Biochemist: What is our target? I have a WYL domain-containing protein from Paenibacillaceae, and this stretch may be only one domain of it. WYL domains are often found in bacterial transcription regulators.
Target sequence: MPDKYIGQVIQIIYQDAKGIITKRIIRVWKIVDGKAIAYDFDKKARRPFRVDRILAVRPVGNPYAS
Starting nanobody: QVQLVESGGGLVQAGGSLRLSCTASGYTVSLYTNAWYRQAPGKERELVAAIFPDGDTFYADSVKGRFTISRDNTKNTVSLQMDSLKPEDTAVYYCNANGYRPRSGRTYDFWGQGTQVTVSS

The two are predicted to dock like this:
């Protein structure tokens, strides 16, 4: 995950250790020790996300604006 | 209870096509993330494609432009159209449904039994 996303609201595709995939809207506070520390808007909680489990990062916005 | 039943696997020549189907019962496919995974012998299982409740999709780089995931809410099925198949696509393909339910605090994760896809050169 590039540092340019720190402070931004982004959408991630995240795969946990059990292989479960989710699409999350998060606000990244910092990236430390291979983890993105972020607010998860779906869970309404701050959560660590392992950077090696983030499959994709997408901009938050209208998906129809190309 | 939840059941996922895969079909459509088989043997195909390189360059050919297969269409996998996953018929779901016990849940509505549009409420969960539906995905296809594959596992080749001696390799770790890998995510191939996913379709999310809002209809957005994801594809692994190795299959982009060749595979298409789709969902039919009327038939409660999820499909994977596999075109331009290569020998390295040979694997057991698994359909998966997963989601988190905030009200219960539970993660739901359901798997089919797998269907073999073999691509010969």
């Amino acid at each position: 995950m590039p540092d340019k996303y720190i402070g931004q609201v982004i959408q991630i595709i995240y795969q946990d250790a059990k292989g479960i995939i989710t699409k999350r809207i998060i606000r990244v506070w910092k990236i430390v020790d291979g983890k993105a520390i972020a607010y998860d808007f779906d869970k309404k909680a701050r959560r660590p996300f392992r950077v090696d489990r983030i499959l994709a990062v997408r901009p938050v916005g209208n998906p129809y604006a190309s | 209870q939840v059941q996922l039943v895969e079909s459509g696997g088989g043997l195909v020549q390189a360059g050919g096509s297969l269409r996998l189907s996953c018929t779901a019962s016990g849940y509505t496919v549009s409420l969960y993330t539906n995905a296809w995974y594959r596992q080749a012998p001696g390799k770790e299982r890998e995510l191939v494609a996913a379709i999310f409740p809002d209809g957005d999709t994801f594809y692994a780089d190795s299959v982009k432009g060749r595979f298409t995931i789709s969902r039919d809410n009327t038939k409660n099925t999820v499909s994977l159209q596999m075109d331009s198949l290569k020998p390295e696509d040979t694997a057991v393909y698994y359909c998966n449904a997963n989601g988190y339910r905030p009200r219960s605090g539970r993660t739901y994760d359901f798997w089919g039994q797998g269907t073999q896809v073999t691509v010969s050169s």
Residue numbers simply count along each chain, rather than following an antibody scheme. Where is the site?

Structural biologist: On the target's strands it includes Ile13, Gln15, Gly19, Ile20, Ile21, Thr22, Lys23, Leu55 and Arg58, and in its loops Lys18 and Lys43. That makes it a greasy patch edged with positive charge. Poses and outcomes alike are computed; nobody has measured binding. The starting nanobody is our first reference, and the model cannot place it on the target with confidence.

Biochemist: Begin in CDR3, with serine in place of Asn98. What does losing the amide do?

Structural biologist: Predicted affinity is essentially unchanged, so the reference stays. Neither Asn98 nor Ser98 has a reliably placed contact. Both are small and polar, which may be why the swap matters little here.

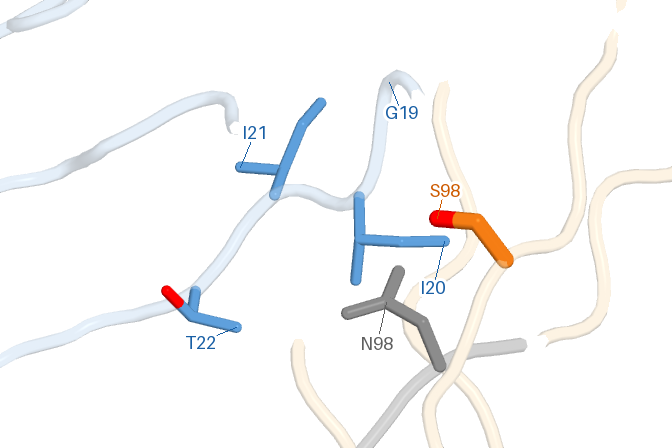
Close-up of serine (orange) in place of Asn98 (gray), with target residues Gly19, Ile20, Ile21 and Thr22 in blue. Only one of the repeated predictions is pictured each time, with dashes for its possible hydrogen bonds; the text goes by what most predictions agree on, which may be fewer bonds.

Biochemist: Next, CDR2: tyrosine in place of Phe52, which keeps the ring and adds a hydroxyl.

Structural biologist: Predicted binding is weaker, and the reference is kept. The position is unresolved before and after, so no contact accounts for the drop. The added polar group may be unwelcome, but that is only an inference.

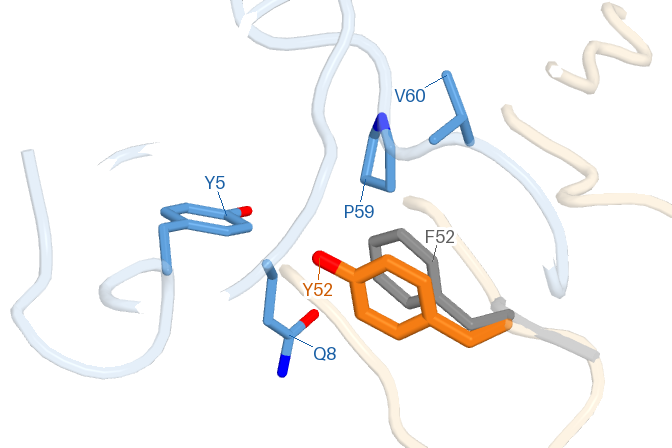
Close-up of tyrosine in place of Phe52, the old binder laid onto the new pose, with target residues Tyr5, Gln8, Pro59 and Val60.

Biochemist: Now a pair: asparagine in place of Ala35 in CDR1, and proline in place of Asp54 in CDR2.

Structural biologist: Predicted affinity decreases, and we keep the reference. Neither residue is confidently placed in either version. One change adds a polar group and the other removes an acid, and this candidate cannot say which one costs more.

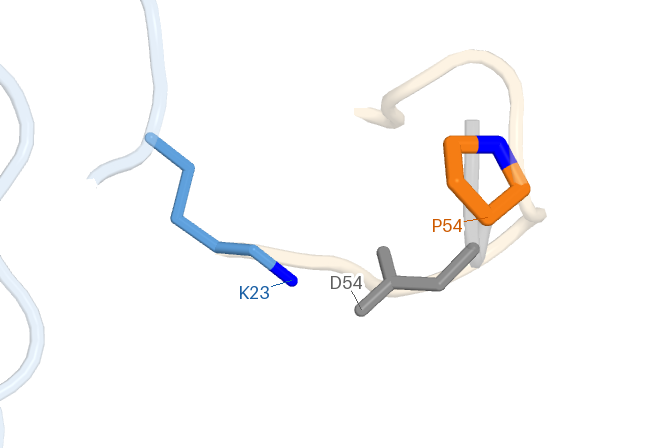
Close-up of proline in place of Asp54, with target residue Lys23.

Biochemist: Another pair: glutamine in place of Phe58 in CDR2, with arginine in place of Asn98 in CDR3.

Structural biologist: This too is predicted to bind more weakly, so the reference holds. No reliable contacts exist on either side of the comparison. An aromatic ring is lost and a positive charge arrives near a basic target; either could hurt, and the pair doesn't separate them.

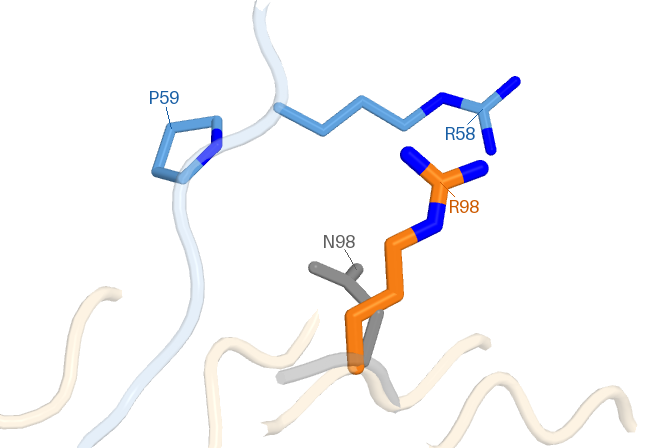
Close-up of arginine in place of Asn98, the old binder laid onto the new pose, with target residues Arg58 and Pro59.

Biochemist: What about a large ring at a small CDR2 position, tyrosine in place of Ala50?

Structural biologist: No real change in predicted affinity, and the reference stays. Ala50 has no dependable contact, whereas Tyr50 is modelled against the target's Ile13 and Ile21. The ring apparently finds greasy neighbors, yet the prediction shows no net benefit, and the contacts don't say why.

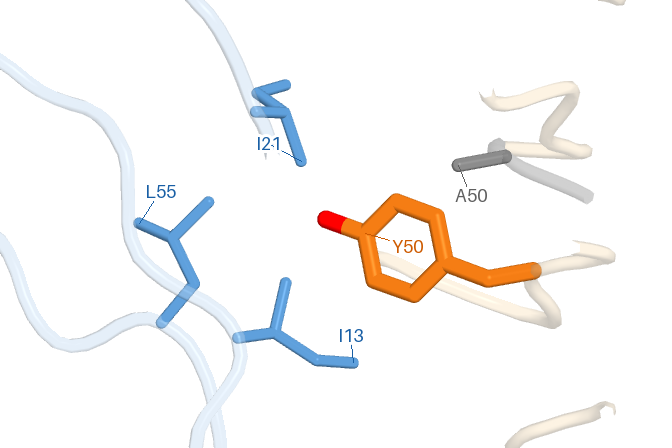
Close-up of tyrosine in place of Ala50, with target residues Ile13, Ile21 and Leu55.

Biochemist: Back to position 58 in CDR2, this time with tyrosine in place of Phe58.

Structural biologist: Predicted binding is about level, so the reference remains. Phe58 is not confidently placed, while Tyr58 rests against the target's Ile13 and Ala56. Both side chains are aromatic, which may explain why the exchange is tolerated.

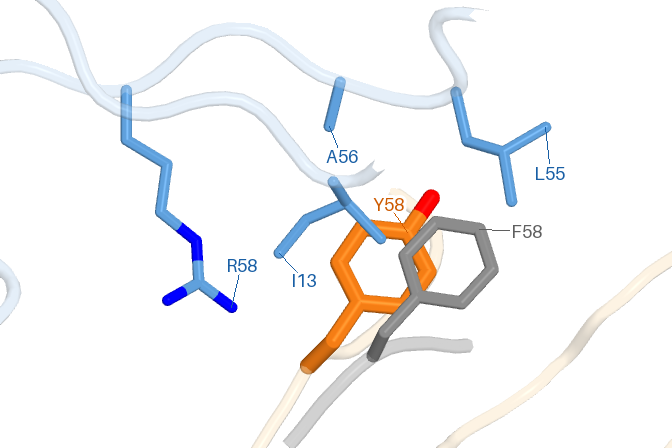
Close-up of tyrosine in place of Phe58, with target residues Ile13, Leu55, Ala56 and Arg58.

Biochemist: Asparagine in place of Asp56, also in CDR2, keeps the shape nearly the same but removes the charge. Does that matter?

Structural biologist: It does in the prediction: affinity decreases, and the change is not kept. There is no settled contact for either residue. Still, the site carries several lysines and arginines, so losing a negative charge is a plausible cause.

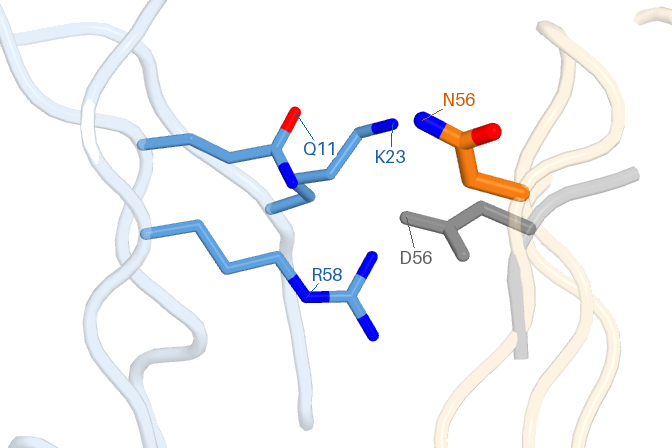
Close-up of asparagine in place of Asp56, with target residues Gln11, Lys23 and Arg58.

Biochemist: Asp54 was part of an earlier pair. Here it changes alone, to threonine.

Structural biologist: The predicted binding is weaker, and the reference stands. Neither Asp54 nor Thr54 has a trustworthy contact. Threonine is polar but uncharged, so the missing negative charge is again a reasonable suspect.

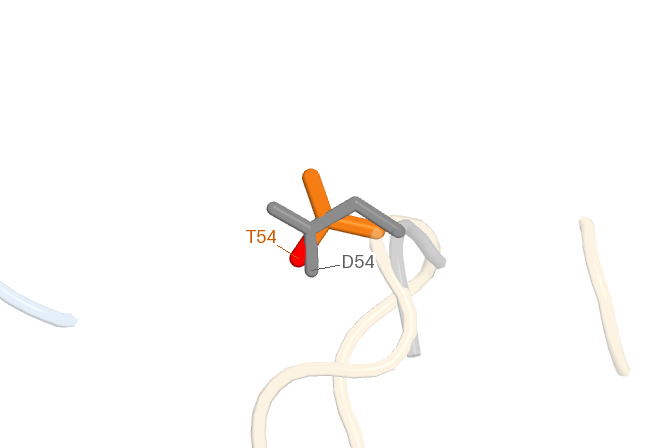
Close-up of threonine in place of Asp54, the old binder laid onto the new pose, with no target residue close enough to be drawn.

Biochemist: And arginine in place of Asp54, which reverses the charge altogether?

Structural biologist: Predicted affinity falls here as well; we stay with the reference. The model places neither side chain reliably. Positive charge facing a basic site would be expected to repel, though no contact shows it.

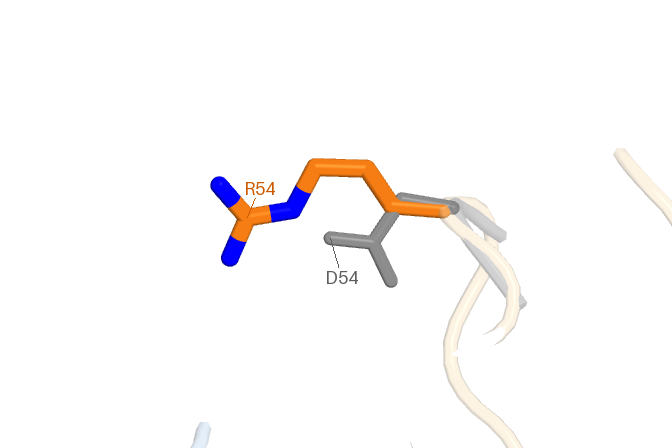
Close-up of arginine in place of Asp54, the old binder laid onto the new pose, with no target residue close enough to be drawn.

Biochemist: Two changes together: leucine in place of Phe58 in CDR2, and alanine in place of Thr107 in CDR3.

Structural biologist: The pair leaves predicted binding much as it was, so the reference is unchanged. None of these side chains is confidently placed. Leucine keeps position 58 greasy, which may help it pass, but opposing effects from the two changes could also cancel.

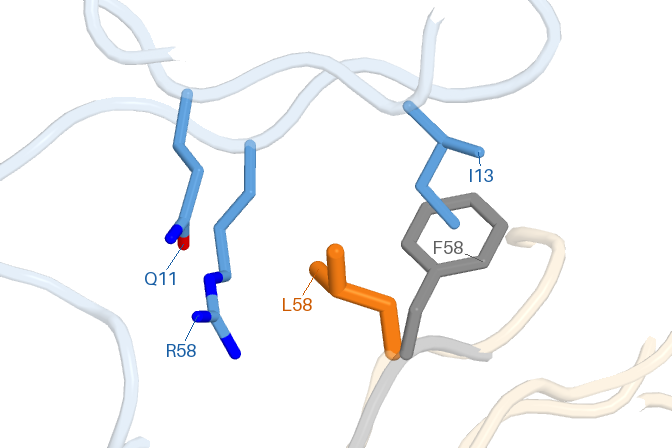
Close-up of leucine in place of Phe58, the old binder laid onto the new pose, with target residues Gln11, Ile13 and Arg58.

Biochemist: In CDR1, consider valine in place of Thr33. The size is similar, but the hydroxyl gives way to a methyl.

Structural biologist: Predicted affinity increases, and this candidate becomes the reference. Thr33 had no reliable contact; Val33 lightly touches the target's Ile21. A greasy side chain suits an isoleucine better than a polar one, a likely reason, though the contact is slim.

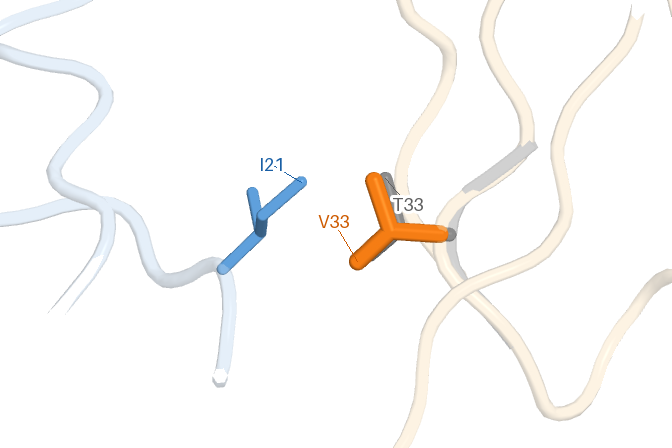
Close-up of valine in place of Thr33, the old binder laid onto the new pose, with target residue Ile21.

Biochemist: With Val33 in place, what follows from asparagine in place of Asp109, late in CDR3?

Structural biologist: Stronger predicted binding, and a new reference. Asp109 had no lasting contact, while the Asn109 side chain hydrogen-bonds to the backbone of the target's Lys18. The whole pose also shifts. Val33 now sits firmly against Ile21, Tyr37 hydrogen-bonds to Gln15, and Leu47 trades Leu55 for Ile21; Phe58 gives up Gln11 and Lys23. The neutral amide seems to suit this spot, but the shift means the new bond may not be the whole reason.

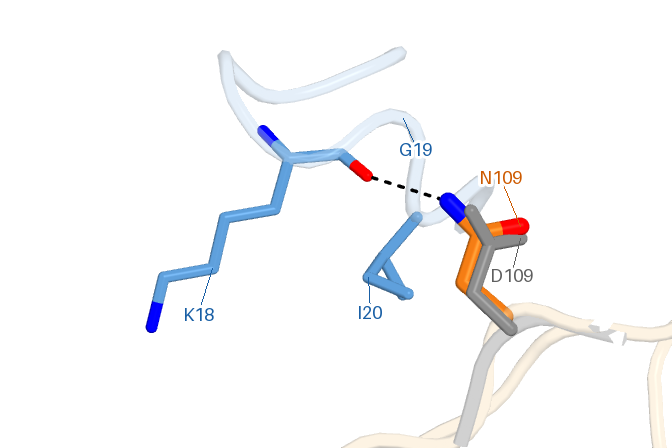
Close-up of asparagine in place of Asp109, the old binder laid onto the new pose, with target residues Lys18, Gly19 and Ile20.

Biochemist: Now glutamate in place of Val33 in CDR1, together with lysine in place of Phe58 in CDR2.

Structural biologist: Predicted affinity decreases sharply, and the reference stays. Val33 was against Ile21, and Phe58 against Ile13, Leu55 and Ala56; neither replacement is confidently placed. Putting charges where greasy contacts were is the probable trouble, with the blame shared between two changes.

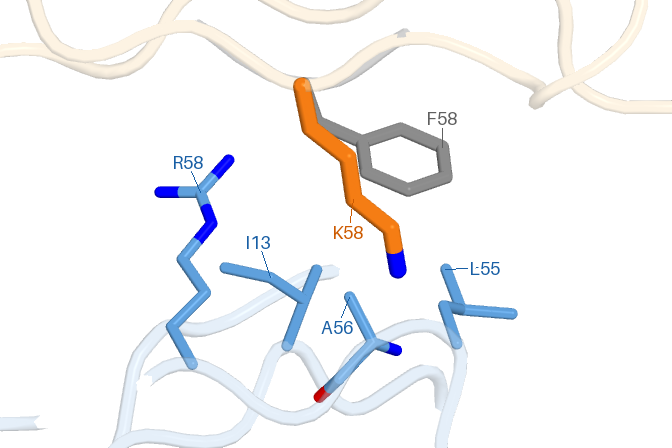
Close-up of lysine in place of Phe58, the variant laid onto the earlier design's pose, with target residues Ile13, Leu55, Ala56 and Arg58.

Biochemist: Asn98 now has a defined place in CDR3. What if glutamine replaces it, with the same amide on a longer arm?

Structural biologist: Much weaker predicted binding, so we keep Asn98. Its side chain packs against Ile20 and hydrogen-bonds to the backbone of Ile21. Gln98 keeps both contacts and adds more, with Gly19's backbone and Ile21's side chain. The contact list therefore doesn't explain the loss; the extra length may fit poorly, but that is a guess.

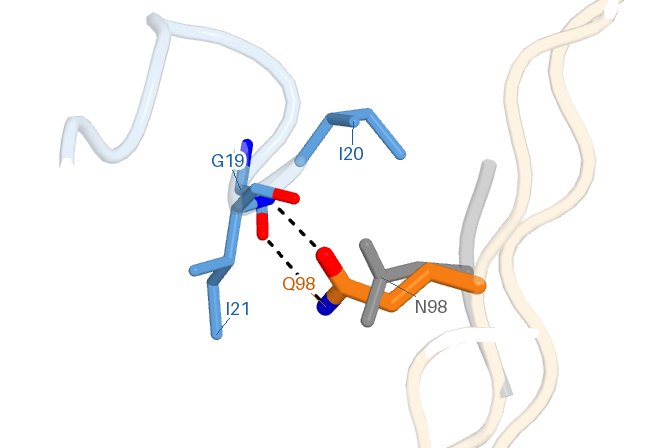
Close-up of glutamine in place of Asn98, with target residues Gly19, Ile20 and Ile21.

Biochemist: Glycine in place of Asp54 in CDR2 removes the side chain entirely. How does that fare?

Structural biologist: Badly: a large drop in predicted affinity, and the reference is retained. Asp54 now forms a salt bridge with the target's Lys23. Glycine has nothing to replace it with and is not confidently placed, so the lost charge pairing is the likely cause.

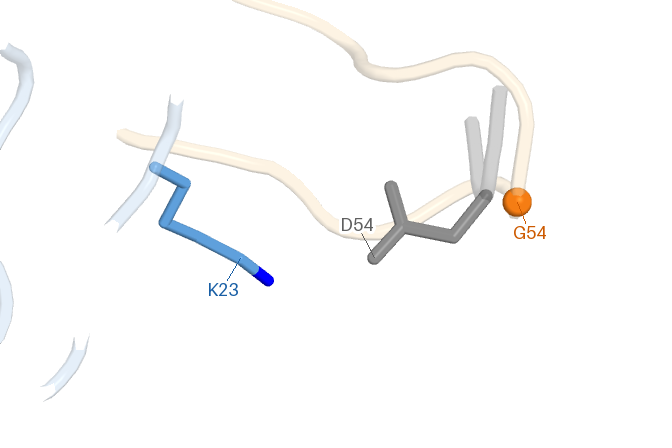
Close-up of glycine in place of Asp54, with target residue Lys23.

Biochemist: One more pair: leucine in place of Phe52 in CDR2, and valine in place of Gly99 in CDR3.

Structural biologist: Predicted binding is stronger, and the pair becomes the reference. Phe52 touched Ile13, Ile21, Thr22 and Lys23; Leu52 keeps only Ile13 and Lys23. Residue 99 grazes Ile20 either way. Elsewhere, Leu47 moves from Ile21 to Leu55, Phe58 leaves Ala56, Asp56 reaches Arg58 and Tyr100 hydrogen-bonds to Lys43. Those gains may outweigh the losses, but neither change can claim the credit alone.

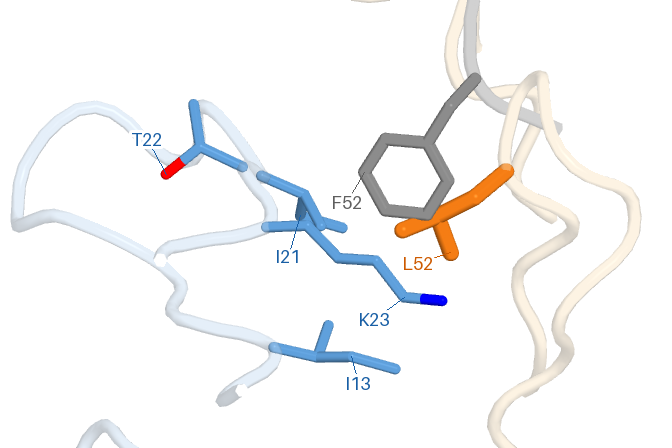
Close-up of leucine in place of Phe52, with target residues Ile13, Ile21, Thr22 and Lys23.

Biochemist: In CDR3, aspartate in place of Arg101 swaps positive for negative. Does a basic target care?

Structural biologist: Not noticeably; predicted affinity stays about the same, and so does the reference. Neither Arg101 nor Asp101 holds a lasting contact with the target, which probably explains why even a charge reversal counts for little.

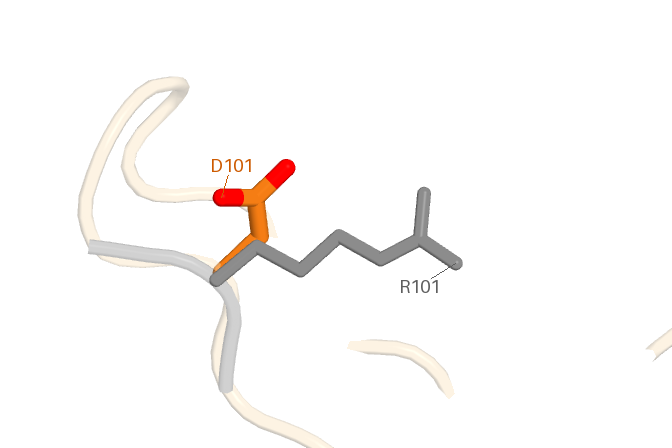
Close-up of aspartate in place of Arg101, with no target residue close enough to be drawn.

Biochemist: And glutamate in place of Tyr32 in CDR1?

Structural biologist: Predicted binding is far weaker, and the reference is kept. Tyr32 has no steady contact with the target, and Glu32 isn't confidently placed, so contacts offer no explanation. Tyr32 might support the loop from within the nanobody, but nothing here tests that.

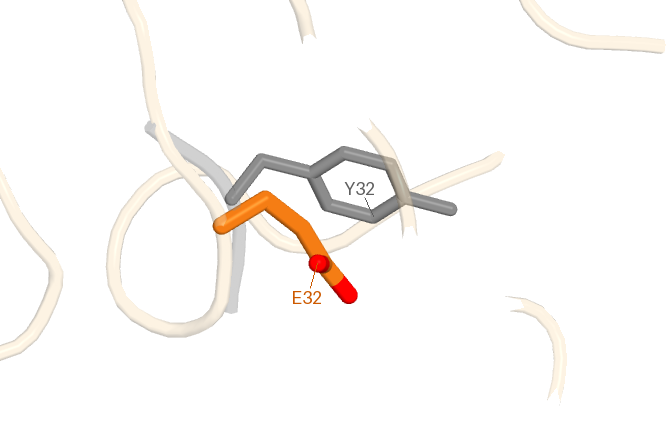
Close-up of glutamate in place of Tyr32, the variant laid onto the earlier design's pose, with no target residue close enough to be drawn.

Biochemist: That was the last candidate. Which design finishes best?

Structural biologist: The one carrying Val33, Leu52, Val99 and Asn109. Its predicted affinity is far higher than the starting nanobody's, and its modelled interface earns moderate confidence.
Final nanobody: QVQLVESGGGLVQAGGSLRLSCTASGYTVSLYVNAWYRQAPGKERELVAAILPDGDTFYADSVKGRFTISRDNTKNTVSLQMDSLKPEDTAVYYCNANVYRPRSGRTYNFWGQGTQVTVSS

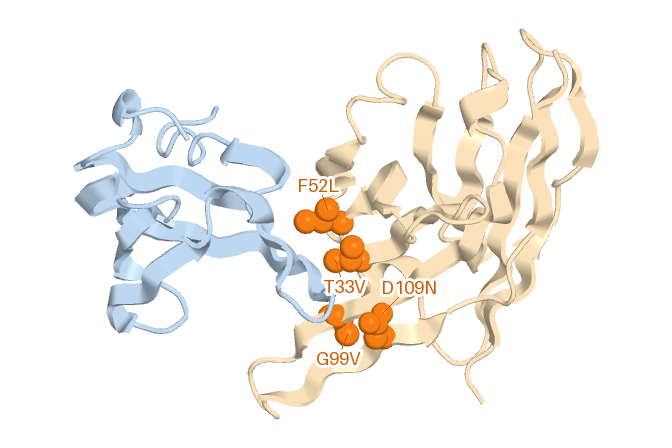
The whole final complex, target in pale blue and binder in pale orange, with the side chains that differ from the start as orange spheres.

Biochemist: So what does this target want from a binder?

Structural biologist: The predictions favor greasy side chains over the target's isoleucines and Leu55. In the final model, Val33 covers Ile21, Leu47 and Phe58 meet Leu55, and Leu52 meets Ile13 and Lys23. At 33, valine beats threonine. At 58, tyrosine is tolerated and leucine seems to be, while glutamine and lysine appeared only in losing pairs. At 52, tyrosine does worse than phenylalanine; leucine came with a gain, but alongside Val99.

Biochemist: And the charged edge?

Structural biologist: Keep acids in CDR2. Asp54 pairs with Lys23, and Asp56 with both Lys23 and Arg58. Every replacement tried at 54 lowered predicted affinity, though proline came with a second change, and even the mild switch to asparagine at 56 did so. More negative charge isn't always better, however: position 109 favors neutral asparagine, and Asp101 brings nothing.

Biochemist: What about CDR3?

Structural biologist: Keep a short side chain at 98. Asparagine holds Ile20 and the backbone of Ile21; serine matched it only before the pose was settled, and glutamine was much worse. Tyr100, bonded to Lys43, looks worth keeping, though it was never varied. Above all, avoid charge at the greasy center, and leave Tyr32 alone even though its role is unexplained.